# Side-chain changes in an antibody Fv directed at acylphosphatase

The starting design is an antibody Fv of 229 residues, modelled against acylphosphatase.

Target sequence: MKRVRVKIFGRVQGVFFRYNTRKIAERLGVKGWIRNCEDGSVEAVFEGEDKAVDKIIKWCHKGPSLAKVEKVDVEEEIYRGEFKDFRIVY

Starting design: VH: EVQLVESGGGLVQPGGSLRLSCAASGFTISKYMIHWVRQAPGKGLEWVASISLAGGYTYYADSVKGRFTISADTSKNTAYLQMNSLRAEDTAVYYCARFNVSPETDEPRSYWGQGTLVTVSS VL: DIQMTQSPSSLSASVGDRVTITCRASQSDIDDLAWYQQKPGKAPKLLIYSYSNLASGVPSRFSGSRSGTDFTLTISSLQPEDFATYYCQQKEFYPYTFGEGTKVEIK

Computed backbone of the complex, before any changes:
């Protein structure tokens, strides 16, 4: 079990990034949240099994077909087990 | 106090060019997306362009793509809309705006300038 | 592109009336839907964000809701200062699109 925070830079807002990330998180059993940041980046917190979290991080480096991901900053955090699902937040 | 002030509007002939400015105060534009939205006289609102300095990306409506360029100068805390090959249908009041998606406090989630009028006419 | 079909285009109402304005999105999965109020010669003013959240300083007579792809702005008891034009905007997918607007006039 692990928890990570990611910040995703590039052409990543308004391109189905959050919607597709939620679909993948639900499929992998990853919990947490994702949001559009005011600077145009996307930020997410992923909690789950180590392999599942690694898979969704890998996907974030590519994103959906309309996205152009320039950088993904990954910060590991202490696992808390605090989420019941994966949500888009505003 | 967060403020956005547009300038640079005026009368221009079809095929001409104008550069609009959006001077920001009370915040650092490199930390926020800046948007241009226009409104033709008696008509509704139309999104035109957006810039993310952090992401290094710009976004355009199809109606202006290839003719308009959004940019910013962080040293002047100002965003710009360069409008080339202007057409009569580009006649509008042009607003710049900042949309807060997840503010840390109870600050407003939307800031708009007062608008600047662009008239494209012979 | 996501079309936002707003109705009605205009309406006449009296002070105290309940007013309902609708926007229909051309696709599902729109959560970032805003409602704006605009008075002549002024910039739009945000009323509702994320389809149902009241913006700071906006009177509680304003509310928003969603049912599927239909978004609704409701004014529970119309006041004199509420005569304006109202727009919805989706900010989920580029291009960010507005509804055509609804002009609310005094009867």
């Amino acid at each position: 079990m692990k928890r990570v925070r990611v910040k995703i830079f590039g052409r990543v807002q308004g391109v189905f990034f959050r919607y597709n990330t939620r679909k993948i998180a639900e499929r992998l059993g990853v919990k947490g949240w994702i949001r559009n940041c005011e600077d145009g980046s996307v930020e997410a917190v992923f909690e789950g099994e180590d392999k599942a979290v690694d898979k969704i991080i890998k996907w974030c480096h590519k994103g959906p077909s309309l996205a152009k991901v320039e950088k993904v900053d990954v910060e590991e955090e202490i696992y808390r087990g605090e989420f019941k699902d994966f949500r888009i937040v505003y | 106090e967060v403020q956005l002030v547009e300038s640079g509007g005026g009368l221009v002939q079809p095929g001409g060019s104008l550069r609009l400015s959006c001077a920001a105060s009370g915040f650092t534009i490199s930390k926020y997306m800046i948007h241009w939205v226009r409104q033709a006289p008696g008509k509704g609102l139309e999104w035109v362009a957006s810039i993310s300095l952090a992401g290094g990306y710009t976004y355009y409506a199809d109606s202006v793509k290839g003719r308009f360029t959004i940019s910013a100068d962080t040293s002047k805390n100002t965003a710009y809309l360069q409008m080339n090959s202007l057409r009569a249908e580009d006649t509008a009041v042009y607003y710049c705006a900042r949309f807060n998606v997840s503010p840390e406090t109870d600050e407003p989630r939307s800031y708009w300038g007062q608008g600047t009028l662009v008239t494209v006419s012979s | 592109d996501i079309q936002m079909t707003q109705s009605p285009s205009s309406l006449s109402a009296s002070v105290g009336d309940r007013v309902t304005i609708t926007c229909r999105a051309s696709q599902s999965d729109i959560d970032d839907l805003a409602w704006y109020q605009q008075k002549p010669g002024k910039a739009p003013k945000l009323l509702i964000y994320s389809y149902s959240n009241l913006a700071s300083g906006v009177p509680s007579r304003f509310s928003g809701s969603r049912s599927g792809t239909d978004f609704t702005l409701t004014i529970s008891s119309l006041q004199p200062e509420d005569f304006a034009t109202y727009y919805c905007q989706q900010k989920e997918f580029y291009p960010y699109t507005f509804g055509e607007g609804t002009k609310v006039e005094i009867k």

Numbering is sequential along each chain. Binder residues are marked heavy or light, and all others belong to the target. The heavy chain surrounds the E38–G40 turn and reaches G10, R11, K68 and E70. The light chain meets the Q13–F16 loop, helical R18 and Y19, and terminal Y90.

All structures and binding effects here come from prediction, not laboratory measurement. Each mutant is compared with the parent sequence, the best design so far.

## Heavy A to Y at position 54 and light Y to L at position 94

Put simply, these changes are predicted to make the binder stick far less tightly. In the parent sequence, heavy A54 rests on D39, while light Y94 lies against Q13 and G14 and hydrogen-bonds to G14, backbone to backbone. The mutant cannot be placed reliably, so the fault cannot be assigned to either change.

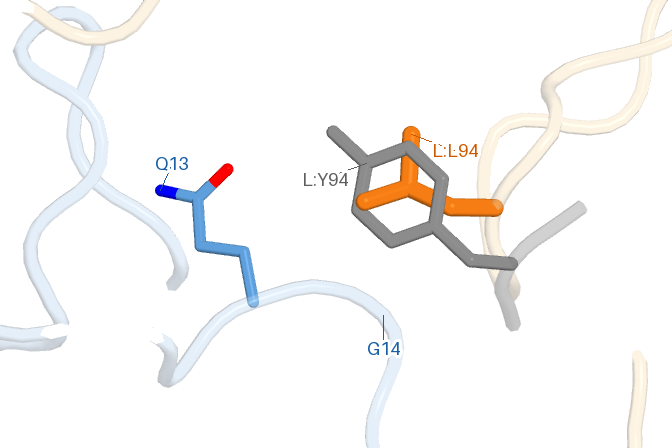
Light Y to L at position 94 beside Q13 and G14, with the old side chain gray, the new one orange and target residues blue. These views use one predicted model apiece and draw its polar contacts as dashes; the discussion ignores those that don't recur across predictions.

## Heavy G to I at position 55 and light E to F at position 92

If the binder takes on these changes, its engagement will likely be impaired. Heavy I55 reaches F9 and G40, where glycine only grazed G10 and D39. Light F92 lies against R18, Y19 and I88 but gives up the glutamate's salt bridge with R18, and heavy Y57 leaves K68. The added hydrophobic contact apparently fails to repay the losses.

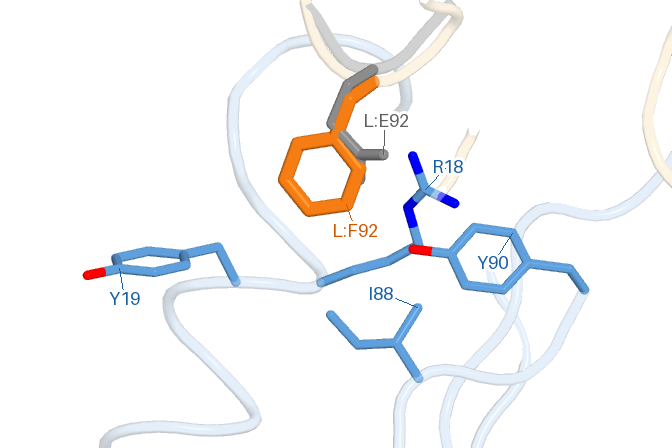
Light E to F at position 92, with R18, Y19, I88 and Y90.

## Heavy A to K at position 54 and heavy G to N at position 55

Once these CDR-H2 changes are made, the binder is expected to grip more tightly than the parent sequence. Heavy K54 keeps the contact with acidic D39 and extends to F9. Heavy N55 touches F9, G10 and S41, and its amide hydrogen-bonds to the backbones of G10 and D39. Light Y96 also meets G14. Either change could be responsible, and both are carried forward.

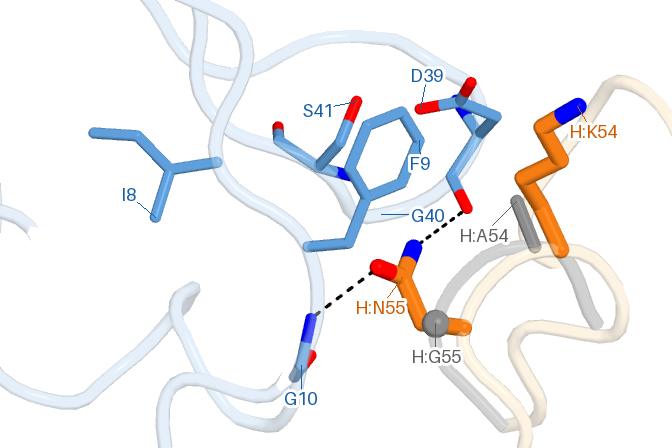
Heavy A to K at position 54 and G to N at position 55, near F9, G10, D39 and S41.

## Heavy Y to W at position 59

With this change, predicted binding persists essentially unchanged. Tryptophan leans on R11 as tyrosine did, and the larger ring finds no further partner. The parent sequence stands.

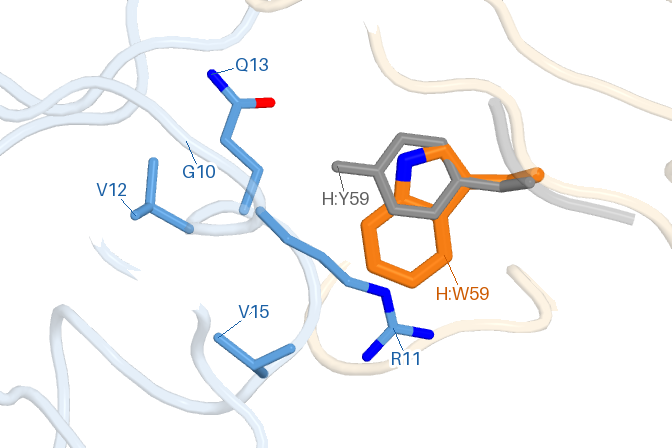
Heavy Y to W at position 59, with R11 and its neighbours.

## Heavy S to A at position 52

In short, this change makes the modelled binder stick less tightly. The serine hydroxyl hydrogen-bonds to the backbone of D39, whereas alanine only brushes D39 and G40. Nearby heavy N55 also loses its packing against F9 and G10 and its bond to D39. The hydroxyl probably helps seat the whole loop.

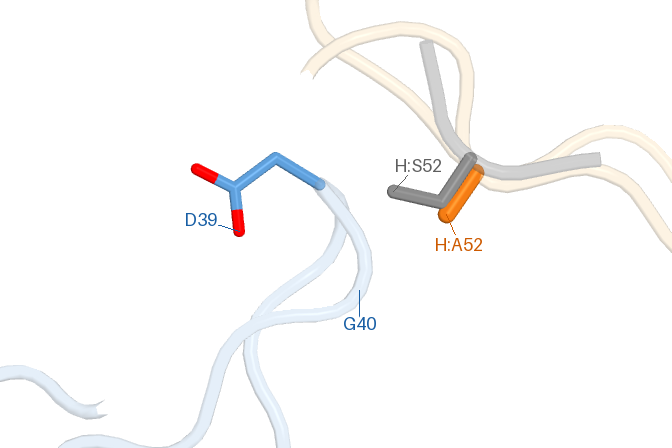
Heavy S to A at position 52, beside D39 and G40.

## Heavy Y to K at position 57 and heavy T to W at position 58

With these changes, engagement will likely be severely impaired. Heavy Y57 spans G10, R11, K68 and E70 and hydrogen-bonds to E70. Lysine forms a salt bridge with E70 but otherwise keeps only G10. Heavy W58 adds a backbone hydrogen bond to R11, which threonine scarcely reached, while heavy K54 leaves F9 and heavy N55 loses its D39 bond. A charge pair seems a poor substitute for the broad ring, although the tryptophan may contribute.

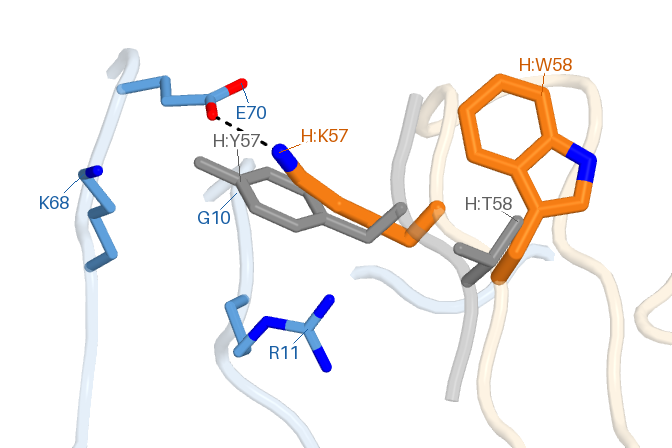
Heavy Y to K at position 57 and T to W at position 58, with G10, R11, K68 and E70.

## Heavy S to T at position 102 and heavy P to S at position 103

After these CDR-H3 changes, the binder should grip about as tightly as the parent sequence, by prediction. Heavy T102 retains E38 and adds Y90. Heavy S103 trades the proline's contact with R35 for hydrogen bonds to the Y90 backbone, and light I30 leaves F16. Gains and losses appear to cancel, and neither change is kept.

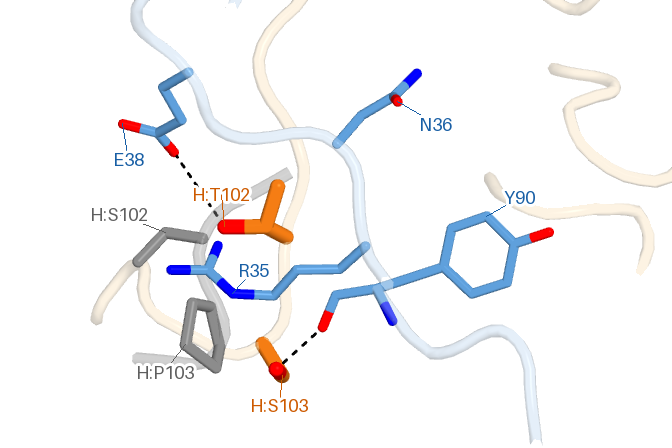
Heavy S to T at position 102 and P to S at position 103, near R35, E38 and Y90.

## Heavy K to R at position 54 and light Y to N at position 94

Relative to the parent sequence, this mutant's predicted binding deteriorates. Heavy R54 keeps F9 and forms a salt bridge with D39, but approaches the like charge of K7. Light N94 preserves the backbone bond to G14 without the ring's packing on Q13 and G14, and heavy V101 leaves E38. Repulsion and lost packing are both plausible causes.

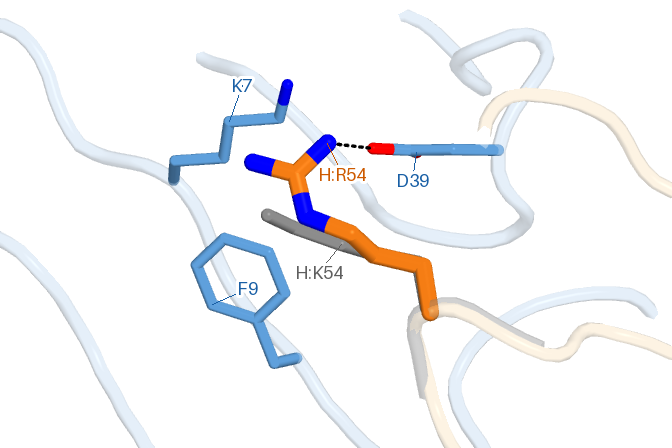
Heavy K to R at position 54, with K7, F9 and D39.

## Light F to V at position 93

Put simply, this CDR-L3 change is predicted to make the binder stick more tightly. Phenylalanine touches V15, F16 and L66, whereas valine sits against G14 and F16. Light D29 now reaches F16, and light D32 reaches R18. The smaller side chain may let the light chain settle closer, and it joins the parent sequence.

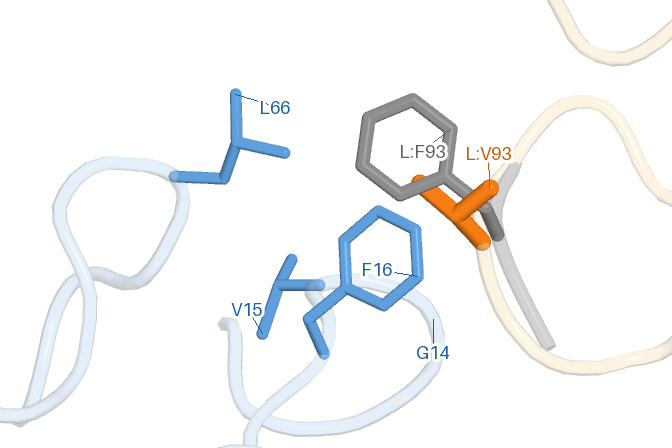
Light F to V at position 93, among G14, V15, F16 and L66.

## Light E to Q at position 92

If the binder takes on this change, its engagement will likely be preserved. In the current parent sequence, light E92 lies against F16 without its earlier salt bridge to R18. Glutamine makes the same contact, suggesting that the charge matters little here. Glutamate stays.

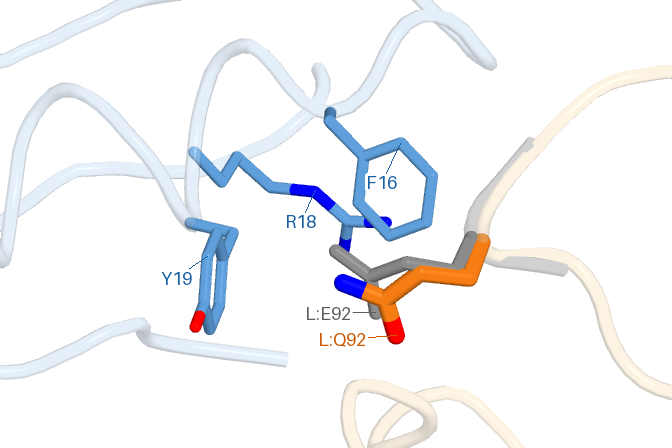
Light E to Q at position 92, near F16, R18 and Y19.

## Light D to N at position 29

Once this change is made, the modelled grip remains about that of the parent sequence. Asparagine still rests on F16 and Y19 but loses the hydrogen bond to Y19, while heavy R98 gains a salt bridge with E38. The lost bond appears dispensable or compensated, and the change is not adopted.

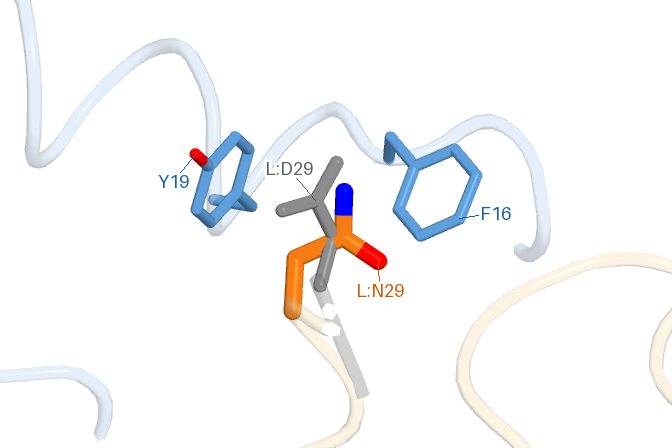
Light D to N at position 29, beside F16 and Y19.

## Heavy Y to N at position 57 and light D to Q at position 32

For this pair, predicted binding deteriorates sharply. The changes remove the heavy Y57 ring, which covers G10, R11 and E70, and the charge of light D32, which pairs with R18 beside Y90. No dependable binding arrangement emerges, so either loss could be decisive.

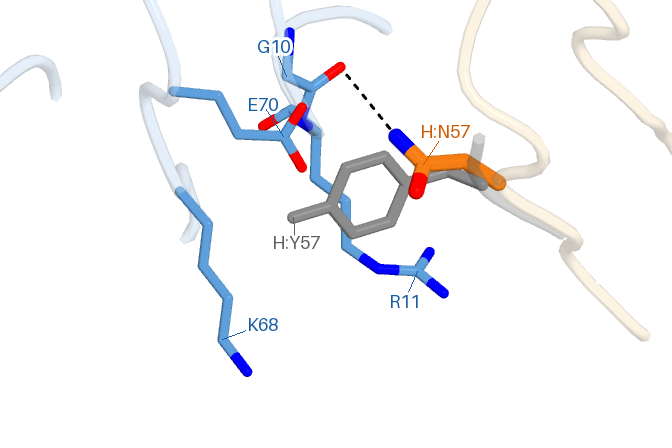
Heavy Y to N at position 57, with G10, R11, K68 and E70.

## Light Y to T at position 94

In plain terms, this change loosens predicted binding. Threonine keeps the backbone bond to G14 but no longer lies against Q13 and G14, and a new backbone bond from heavy S102 to E38 does not compensate. Made alone, the change points to the ring's value, consistent with the earlier leucine and asparagine mutants.

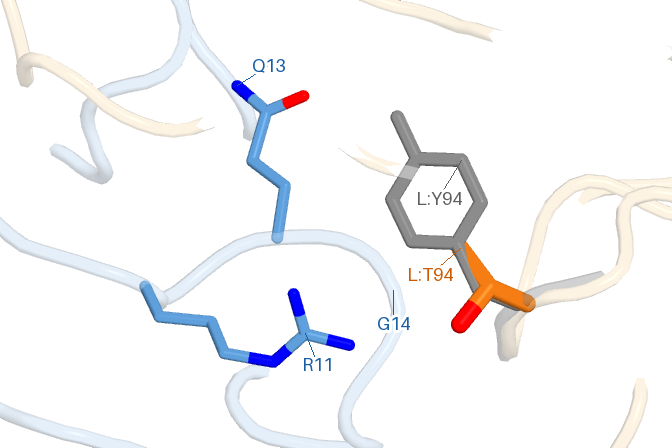
Light Y to T at position 94, near R11, Q13 and G14.

## Heavy N to I at position 100 and light S to L at position 50

With these changes, engagement will likely be greatly enhanced. Heavy I100 meets Y90, where asparagine touched E38. Light L50 covers I88, V89 and Y90, where serine reached only Y90. Around them, light D31 gains I88, light D32 hydrogen-bonds to Y90, and the heavy S102 backbone bonds to E38. Together, the aliphatic side chains plausibly bury the target's hydrophobic end. Both enter the parent sequence.

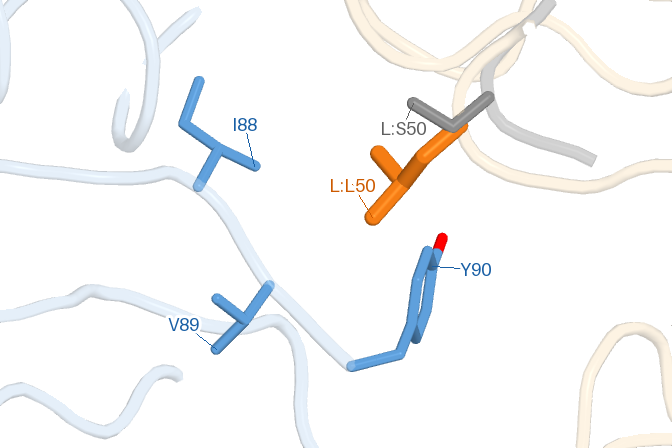
Light S to L at position 50, against I88, V89 and Y90.

## Light K to I at position 91

After this change, the binder is expected to grip about as tightly as before. Light 91 bonds to R18 through its backbone, which isoleucine does equally well. Elsewhere, heavy M33 and heavy K54 gain interactions with D39 as CDR-H2 loses packing on F9 and G10. Lysine is retained.

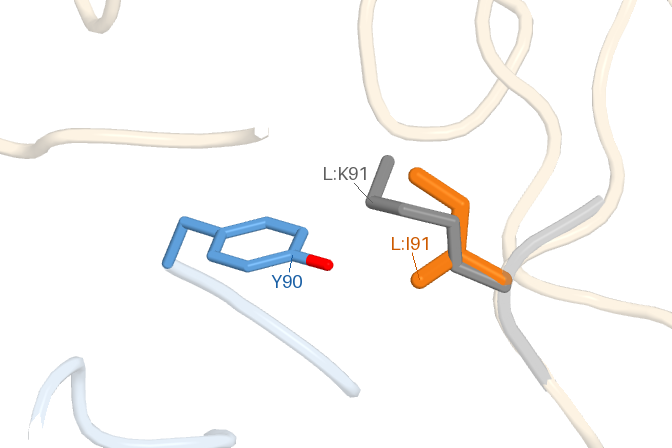
Light K to I at position 91, shown with Y90.

## Heavy Y to H at position 59

Relative to the parent sequence, computed binding holds steady. Histidine rests on R11 like tyrosine and tryptophan, although light Y94 slips from Q13. The position seems to accept various rings, and tyrosine stays.

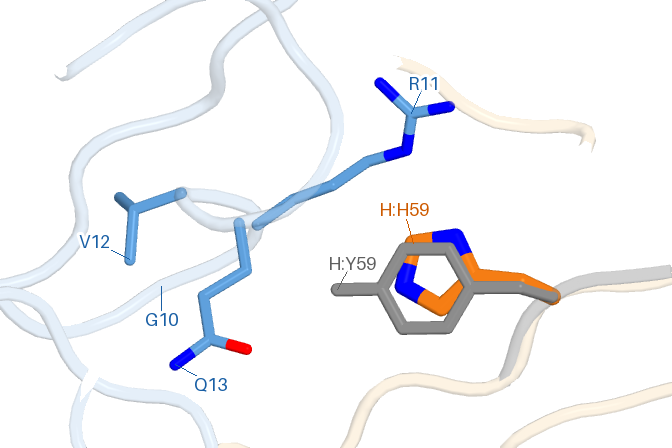
Heavy Y to H at position 59, with R11 and its neighbours.

## Heavy Y to F at position 59 and light L to H at position 50

Put simply, these changes make the modelled binder stick much less tightly. Heavy F59 keeps R11, but light H50 holds only Y90, releasing I88 and V89. Heavy I100 leaves Y90, light D31 leaves I88, and heavy S102 loses its E38 bond. Gains elsewhere, including a salt bridge from light E92 to R18, fall short. Since heavy 59 tolerates other rings, the more polar histidine at light 50 is the likelier cause.

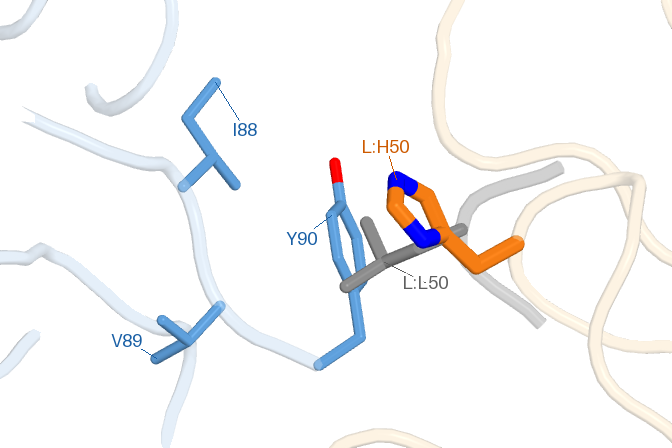
Light L to H at position 50, with I88, V89 and Y90.

## Heavy N to G at position 55 and heavy V to T at position 101

If the binder takes on these changes, its engagement will likely be preserved. Glycine gives up the asparagine's packing and hydrogen bonds, heavy T101 only skims E38 where valine rested on it, and heavy K54 leaves F9. The contacts do not explain why these losses cost so little, but heavy N55 appears nonessential. Neither change is kept.

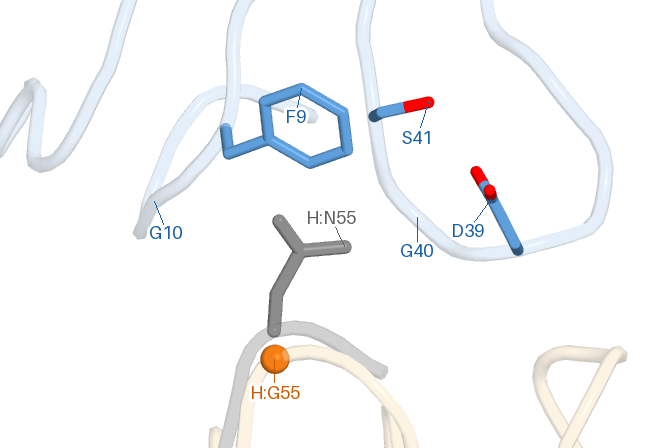
Heavy N to G at position 55, near F9, G10, D39, G40 and S41.

## The final design and what the target favors

The best design carries heavy K54, N55 and I100 with light L50 and V93. Its interface is modelled with confidence, and it is predicted to bind far better than the starting design.

Final sequence: VH: EVQLVESGGGLVQPGGSLRLSCAASGFTISKYMIHWVRQAPGKGLEWVASISLKNGYTYYADSVKGRFTISADTSKNTAYLQMNSLRAEDTAVYYCARFIVSPETDEPRSYWGQGTLVTVSS VL: DIQMTQSPSSLSASVGDRVTITCRASQSDIDDLAWYQQKPGKAPKLLIYLYSNLASGVPSRFSGSRSGTDFTLTISSLQPEDFATYYCQQKEVYPYTFGEGTKVEIK

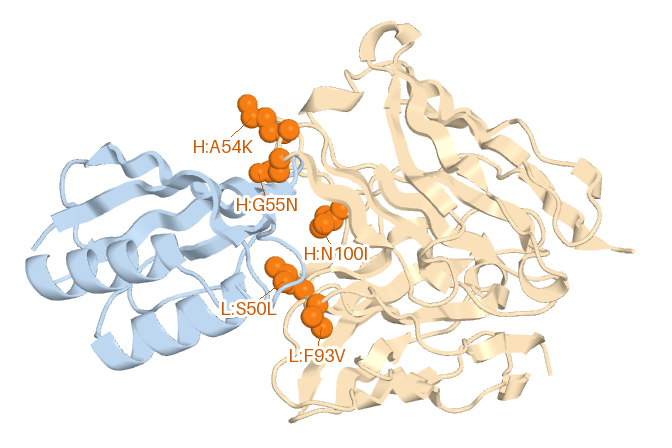
The final complex, with the target pale blue, the binder pale orange and side chains that differ from the start as orange spheres.

The predictions favor aliphatic cover for the target's I88–Y90 end, supplied jointly by light L50 and heavy I100. Along the Q13–F16 loop, they favor compact valine at light 93 beside tyrosine at light 94. At the D39 turn, they favor the hydroxyl of heavy S52, with heavy K54 and N55 helpful as a pair. Heavy Y57 over G10, R11 and E70, and acidic light D32 against R18, seem worth keeping, although neither is tested alone.

Heavy 59 accepts several rings, and light 29, 91 and 92 tolerate at least one alternative. The predictions argue against removing the heavy S52 hydroxyl or the light Y94 ring and, less directly, against histidine at light 50 or arginine at heavy 54 near K7. A new salt bridge does not appear to repay the loss of broad packing on this target.